Q: The target is a putative amidase domain-containing protein from Bacillaceae: MKEEIEKEEATAELLGQYEPEATGTINLKNERAYAEKHYKNYNKGYPEFGNDCTNFVSQILAEGGRREVYPMHLPSYTTDSKYWYMKKRPDNSWGWSKSWTVVSDLYAHLVRTQKGYSSTSKSSIISNAKSGDVIQFKKPGADRYSHTMWIYEKQSSNLLLSGHDNDYLKRSFNAITGYAKYRIIKM

The starting design is a 90-residue minibinder: QEEIKFLRKVLREYNETMEKLNKEAEKLKNSKDPEDRRLFAAINILMILLYILAIAFFRGVNIGTLYDEDDDEDMRVLTPEEIEEKRRRQ

Backbone model:
Amino acid sequence: MKEEIEKEEATAELLGQYEPEATGTINLKNERAYAEKHYKNYNKGYPEFGNDCTNFVSQILAEGGRREVYPMHLPSYTTDSKYWYMKKRPDNSWGWSKSWTVVSDLYAHLVRTQKGYSSTSKSSIISNAKSGDVIQFKKPGADRYSHTMWIYEKQSSNLLLSGHDNDYLKRSFNAITGYAKYRIIKM
Amino acid sequence: QEEIKFLRKVLREYNETMEKLNKEAEKLKNSKDPEDRRLFAAINILMILLYILAIAFFRGVNIGTLYDEDDDEDMRVLTPEEIEEKRRRQ
């Protein structure tokens, strides 16, 4: 499992340079408006998960114009990180991809088209980050990253982050403790 | 509890089967070979039939709530009652 997850993430990073047109143009103003509206008033047009952090960031990215990627027929759930969607099926049940809701799988999806950058240094992350990027967090000794947030605003020596679980619009990156490694995905 | 486990098993098998069939169909979708065209059509018809059967089997069941919850893999949709409880704890 651990080796398989790392292998999928590495494979997705290598392949990302070959699919640049799938993402469309990203509208940061729309993303910020979405985060402002929904960071604590969850959008009832989407399902809510017990750990909603990745689902919320996926919603922000979709609001900014990132296009969903569907299989030809929508199962109720798909694990292939090539796909990224949250959509009602013809019978009104939800179908979604693991990449929409799960930290590692969102990363594996996004780096198919976007560059990733990781570091144990917060200052290195800050210098490489831009507003609108995705950031993920890894606890000391963990096998995988466990939390996803969205970069509402890049500052010269800090990042202001939006997220669910916990619910923040502008959480200071410098104030976040308890993690040992960070990665950003350049949107 | 045991009924929920059975439903989860059937749902997992349905989703895995659909994923495999989608992958096979994707390999074939742009092929001009006549045999591949027939196989592509057959796979699509099979997936439609499986979807119809799944609708009948899961009638009246909120499928999203059947998935197992995992701290590291959040795959289960919360019920309205669970959402209200979550809000009270904040």

Where do they meet?

A: Binder helices 1 and 2 lie against the target's Pro71 to Lys82 loop and its Arg89 to Asp91 segment. A long binder loop crosses target Trp96 and Pro47 to Asn51, and helix 3 reaches target Tyr42, Glu48 and Asp165. All structures and outcomes here are computed, not measured. Each candidate is compared with the reference, the best design so far.

Q: What happens with D70A, R76P and L78F, in the long loop?

A: Predicted affinity is far lower. In the reference, binder Asp70 and Arg76 make little or no contact, while Leu78 pairs its backbone with target Glu48 and rests against Glu48, Phe49 and Gly50. The candidate has no reliable pose. A bulky ring or a rigid proline might upset that pairing.

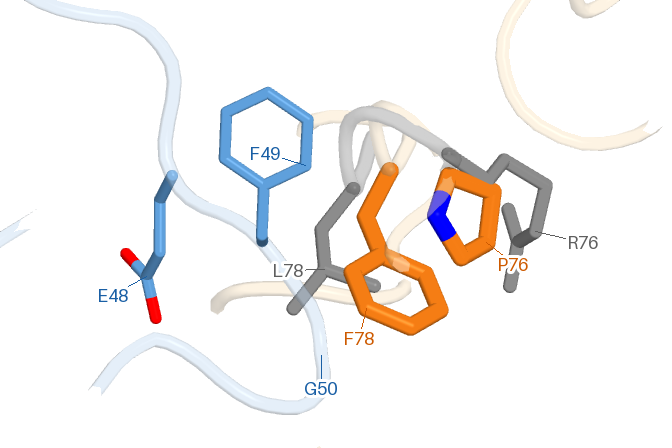
L78F and R76P near target Glu48, Phe49 and Gly50, with old side chains gray, new ones orange and target residues blue. These views use one predicted model apiece and draw its polar contacts as dashes; only those that persist from model to model count as bonds in the text.

Q: And M47Q with I48L, in helix 2?

A: They lower predicted affinity. Both original residues lie against target His73. Binder Gln47 keeps that contact and adds a hydrogen bond, but Leu48 loses touch, and binder Tyr51 leaves target Pro90. The new bond may not make up for the lost packing.

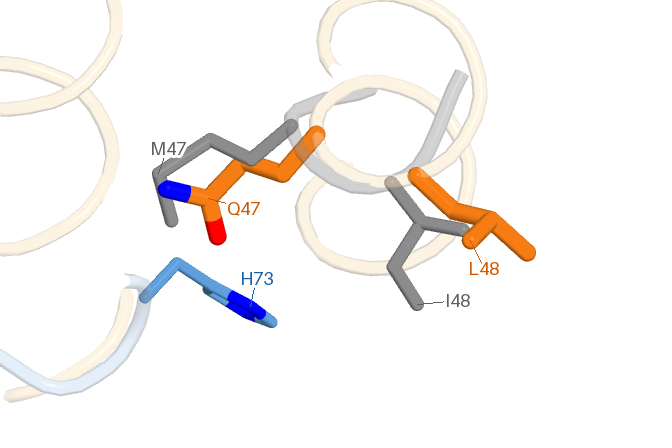
M47Q and I48L beside target His73.

Q: What about E26D in helix 1, E69N in the loop and R87P in helix 3?

A: Predicted affinity falls sharply. No dependable pose emerges. In the reference, binder Glu26 and Arg87 form salt bridges with target Lys82 and Glu48 respectively, while binder Glu69 has no lasting partner. The shorter aspartate may not reach, and proline removes a charge and could distort the helix.

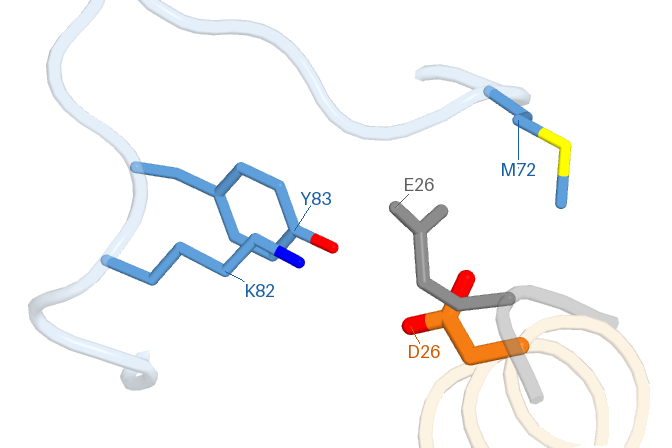
E26D laid onto the reference pose, with target Met72, Lys82 and Tyr83.

Q: How does R87P fare with Q90M, at the binder's tip?

A: This pair also gives far lower predicted affinity. Its placement is uncertain. Binder Gln90 only grazes target Asp167, whereas Arg87 engages target Tyr42 and Glu48. The shared proline is the likelier cause, though neither candidate isolates it.

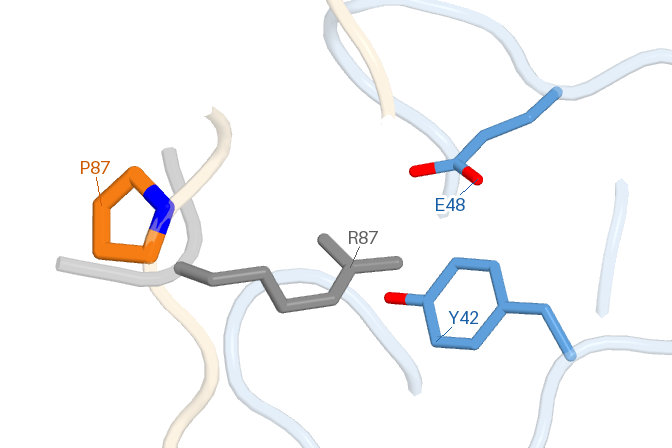
R87P near target Tyr42 and Glu48.

Q: What do A25R in helix 1 and V77I in the loop do?

A: The candidate has lower predicted affinity. Binder Arg25 keeps little of alanine's contact with target Met72. Binder Ile77 retains valine's packing against target Pro47, Phe49 and Trp96 and adds Trp94, but binder Tyr14 and Asn15 lose hydrogen bonds. The larger side chains may shift how helix 1 sits.

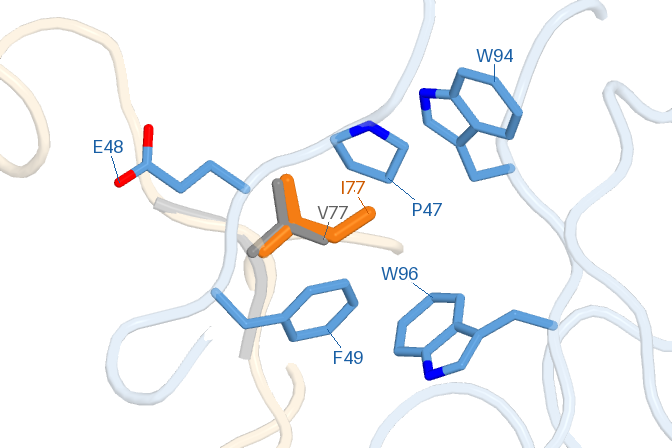
V77I among target Pro47, Phe49, Trp94 and Trp96.

Q: And N44E in helix 2 with D74G in the loop?

A: Predicted affinity is higher, and this becomes the reference. Binder position 44 trades a hydrogen bond with target His73 for packing against Met72. Binder Gly74 gives up aspartate's contacts with target Phe49, Gly50 and Asn51 but keeps its backbone bond to Thr101. Glycine may relax the loop or avoid burying a charge, but either mutation could be responsible.

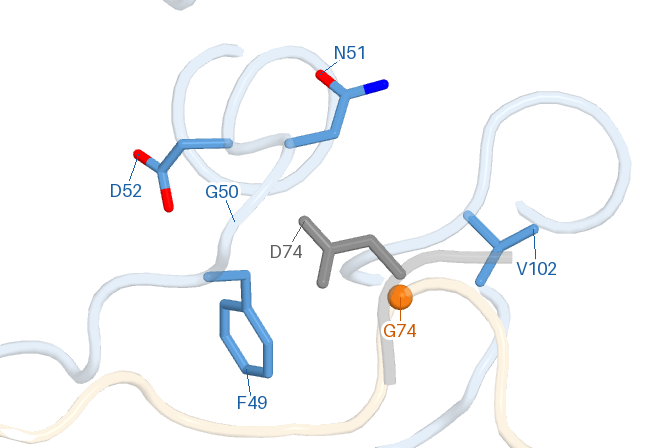
D74G beside target Phe49, Gly50, Asn51 and Asp52.

Q: What follows from E44R with the loop mutation I63Y?

A: Predicted affinity goes down. Binder Tyr63 settles against target Ser76 and Arg89, where isoleucine only skims Ser76. Binder Arg44, however, loses glutamate's contact with target Met72 and hardly reaches His73. That loss or the charge reversal may outweigh the added packing.

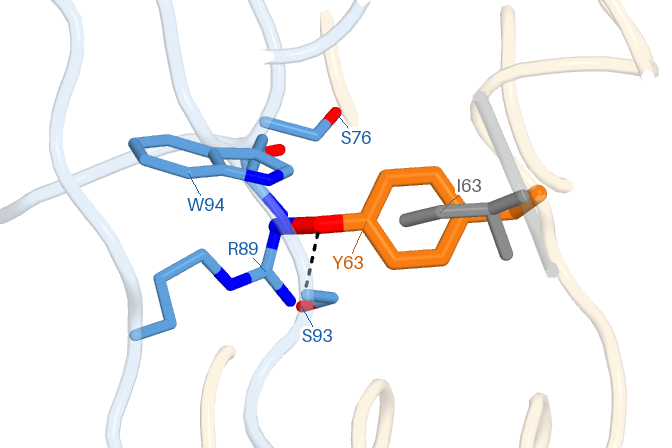
I63Y near target Ser76, Arg89, Ser93 and Trp94.

Q: How about M18I in helix 1, with G64N and M75V in the loop?

A: Together they raise predicted affinity, and all are carried forward. Binder Ile18 packs against target His73 and Pro75, which methionine only brushes. Binder Asn64 lies against target Trp94 and hydrogen-bonds to its backbone, where glycine offers almost no contact. Binder Val75 keeps target Tyr77 but loses Trp96. Closer packing and the new bond plausibly contribute.

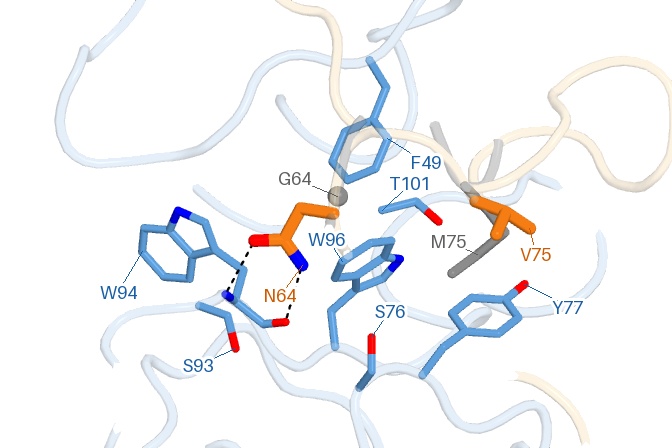
M75V and G64N with target Tyr77, Trp94 and Trp96.

Q: What about Y14M in helix 1, with I48H and Y51F in helix 2?

A: Predicted affinity is essentially unchanged, so the reference stays. Replacing the binder's tyrosines removes hydrogen bonds to target Arg89 and Asp91. Binder Phe51 sits against target His73 and Pro90, while binder position 48 goes from faint contact to none that lasts. Those bonds may be dispensable, or offset by gains such as binder Asn15 bonding to target Ser76.

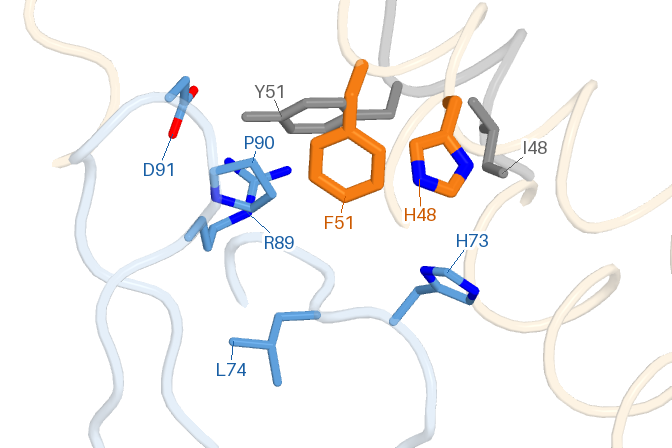
Y51F and I48H near target His73, Arg89, Pro90 and Asp91.

Q: And A25Y, F40M in helix 2, and L78N?

A: The result is far lower predicted affinity. Binder Tyr25 still meets target Met72, but Met40 loses phenylalanine's contact there. Binder Asn78 keeps the backbone pairing and adds hydrogen bonds along target Glu48 to Gly50, while binder Asp72 loses its salt bridge to target Lys98. Stripping water from asparagine may cost more than its bonds return, though the other mutations could matter too.

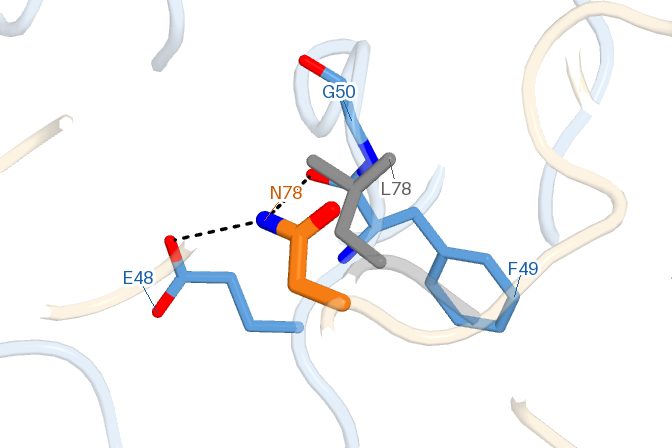
L78N against target Glu48, Phe49 and Gly50.

Q: What happens with E26M and, in helix 3, K86M?

A: Predicted affinity drops steeply. The candidate cannot be placed reliably. Binder Glu26 is only marginally engaged in this reference, but Lys86 bridges target Glu48 and Asp165 and bonds to the backbone of Phe49 and Gly50. Methionine cannot replace that charged amino group, making K86M the stronger suspect.

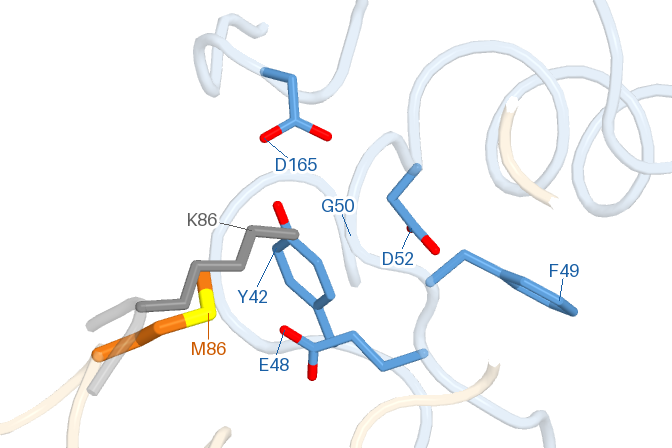
K86M among target Glu48, Phe49, Gly50 and Asp165.

Q: How do R12K in helix 1 and Y67P in the loop fare?

A: Higher predicted affinity makes this the new reference. Binder position 12 has no stable contact either way, and Pro67 gives up tyrosine's hydrogen bond to target Ser76 and packing against Trp96. Binder Asn15 gains a bond to target Ser76 and loses one to Tyr77. These contacts do not explain the gain; proline may favor a useful loop shape.

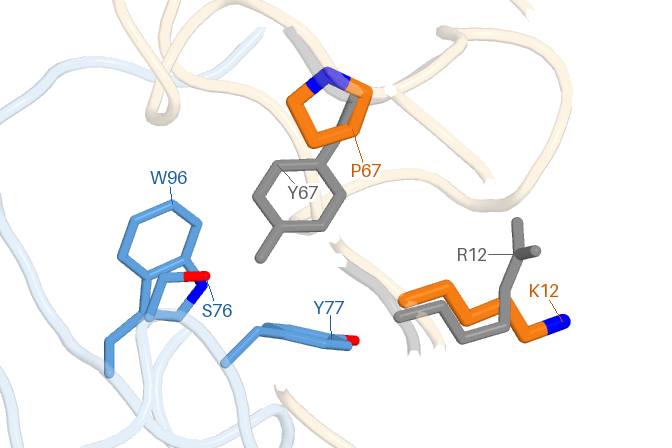
Y67P and R12K, with target Ser76, Tyr77 and Trp96.

Q: What about E44H with G74N?

A: They give much lower predicted affinity. There is no trustworthy pose to inspect. In the reference, binder Glu44 touches target Met72, and the backbone of binder Gly74 bonds to target Trp96 and Thr101. A side chain at 74 may hinder that close approach, but histidine's part cannot be separated.

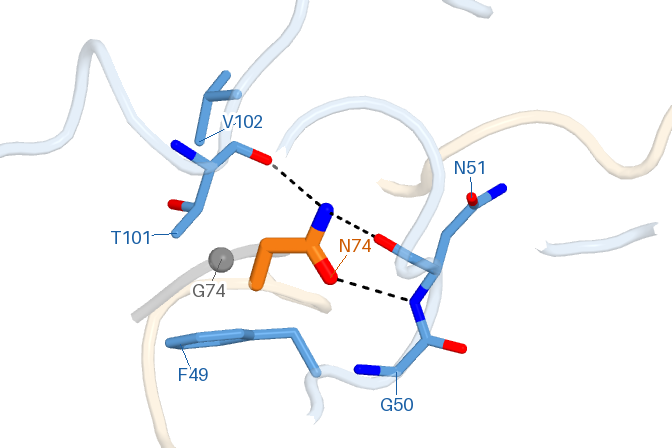
G74N near target Phe49, Gly50, Asn51 and Thr101.

Q: And L11F and I18V in helix 1, with L78Q?

A: Predicted affinity comes out far lower. Binder Phe11 makes firmer contact with target Ser76, but the smaller Val18 keeps only target Pro75, losing His73, and binder Glu44 leaves target Met72. Binder Gln78 retains leucine's contacts, so any penalty there might reflect its polarity.

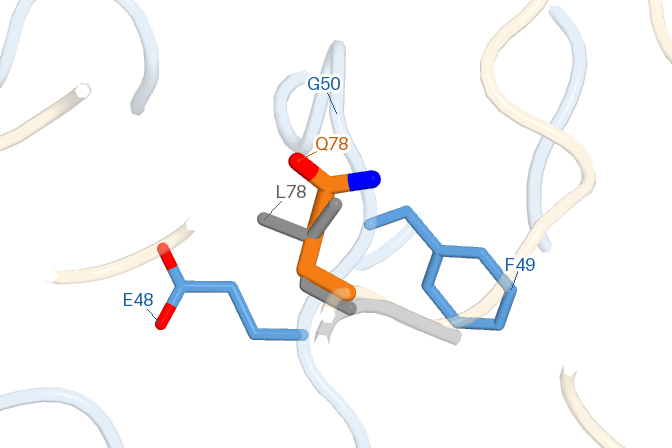
L78Q beside target Glu48, Phe49 and Gly50.

Q: What do E19L in helix 1, I48S and R87K do?

A: They lower predicted affinity greatly. The pose is unresolved. Leucine cannot reproduce binder Glu19's hydrogen bonds to target Thr78, Thr79 and Asp80, and serine offers less surface than isoleucine to target His73. Lysine keeps the charge but may not match arginine against target Tyr42 and Glu48. Any of these could contribute.

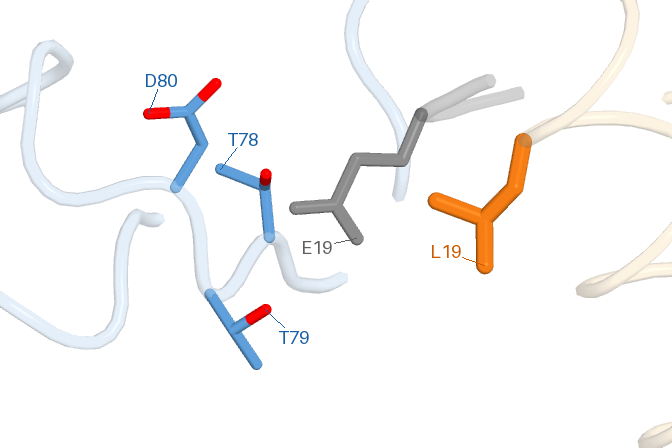
E19L laid onto the reference pose, with target Thr78, Thr79 and Asp80.

Q: Which design comes out best overall?

A: The one carrying R12K, M18I, N44E, G64N, Y67P, D74G and M75V. Its predicted affinity is far higher than the starting design's, and its interface is modelled with confidence.

Its sequence is: QEEIKFLRKVLKEYNETIEKLNKEAEKLKNSKDPEDRRLFAAIEILMILLYILAIAFFRGVNINTLPDEDDDEGVRVLTPEEIEEKRRRQ

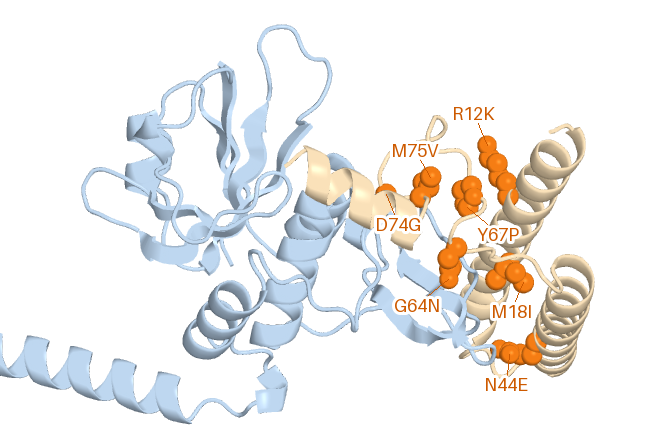
The final complex, with the target pale blue, the binder pale orange and side chains that differ from the start as orange spheres.

Q: What does this target want from a binder?

A: Since mutations come in groups, preferences at single positions are inferences. The predictions favor positive side chains, binder Lys86 and Arg87, at the acidic patch of target Glu48 and Asp165. Beside them they favor aliphatic Leu78, its backbone paired with target Glu48, and compact Val77 against target Phe49 and Trp96.

Along the target's Pro71 to Lys82 loop, they favor nonpolar packing from binder Ile18, Ala25, Phe40 and Met47, with Glu44 alongside and polar contacts from Asn15, Glu19 and Glu26. In the binder's loop, the preferred combination is hydrogen-bonding Asn64, rigid Pro67, small Gly74 and nonpolar Val75.

The predictions argue against proline or lost positive charge in helix 3, aromatic or polar replacements for binder Leu78, and arginine or histidine at binder position 44. Extra contacts alone are a poor guide, since several candidates gain them while predicted affinity falls.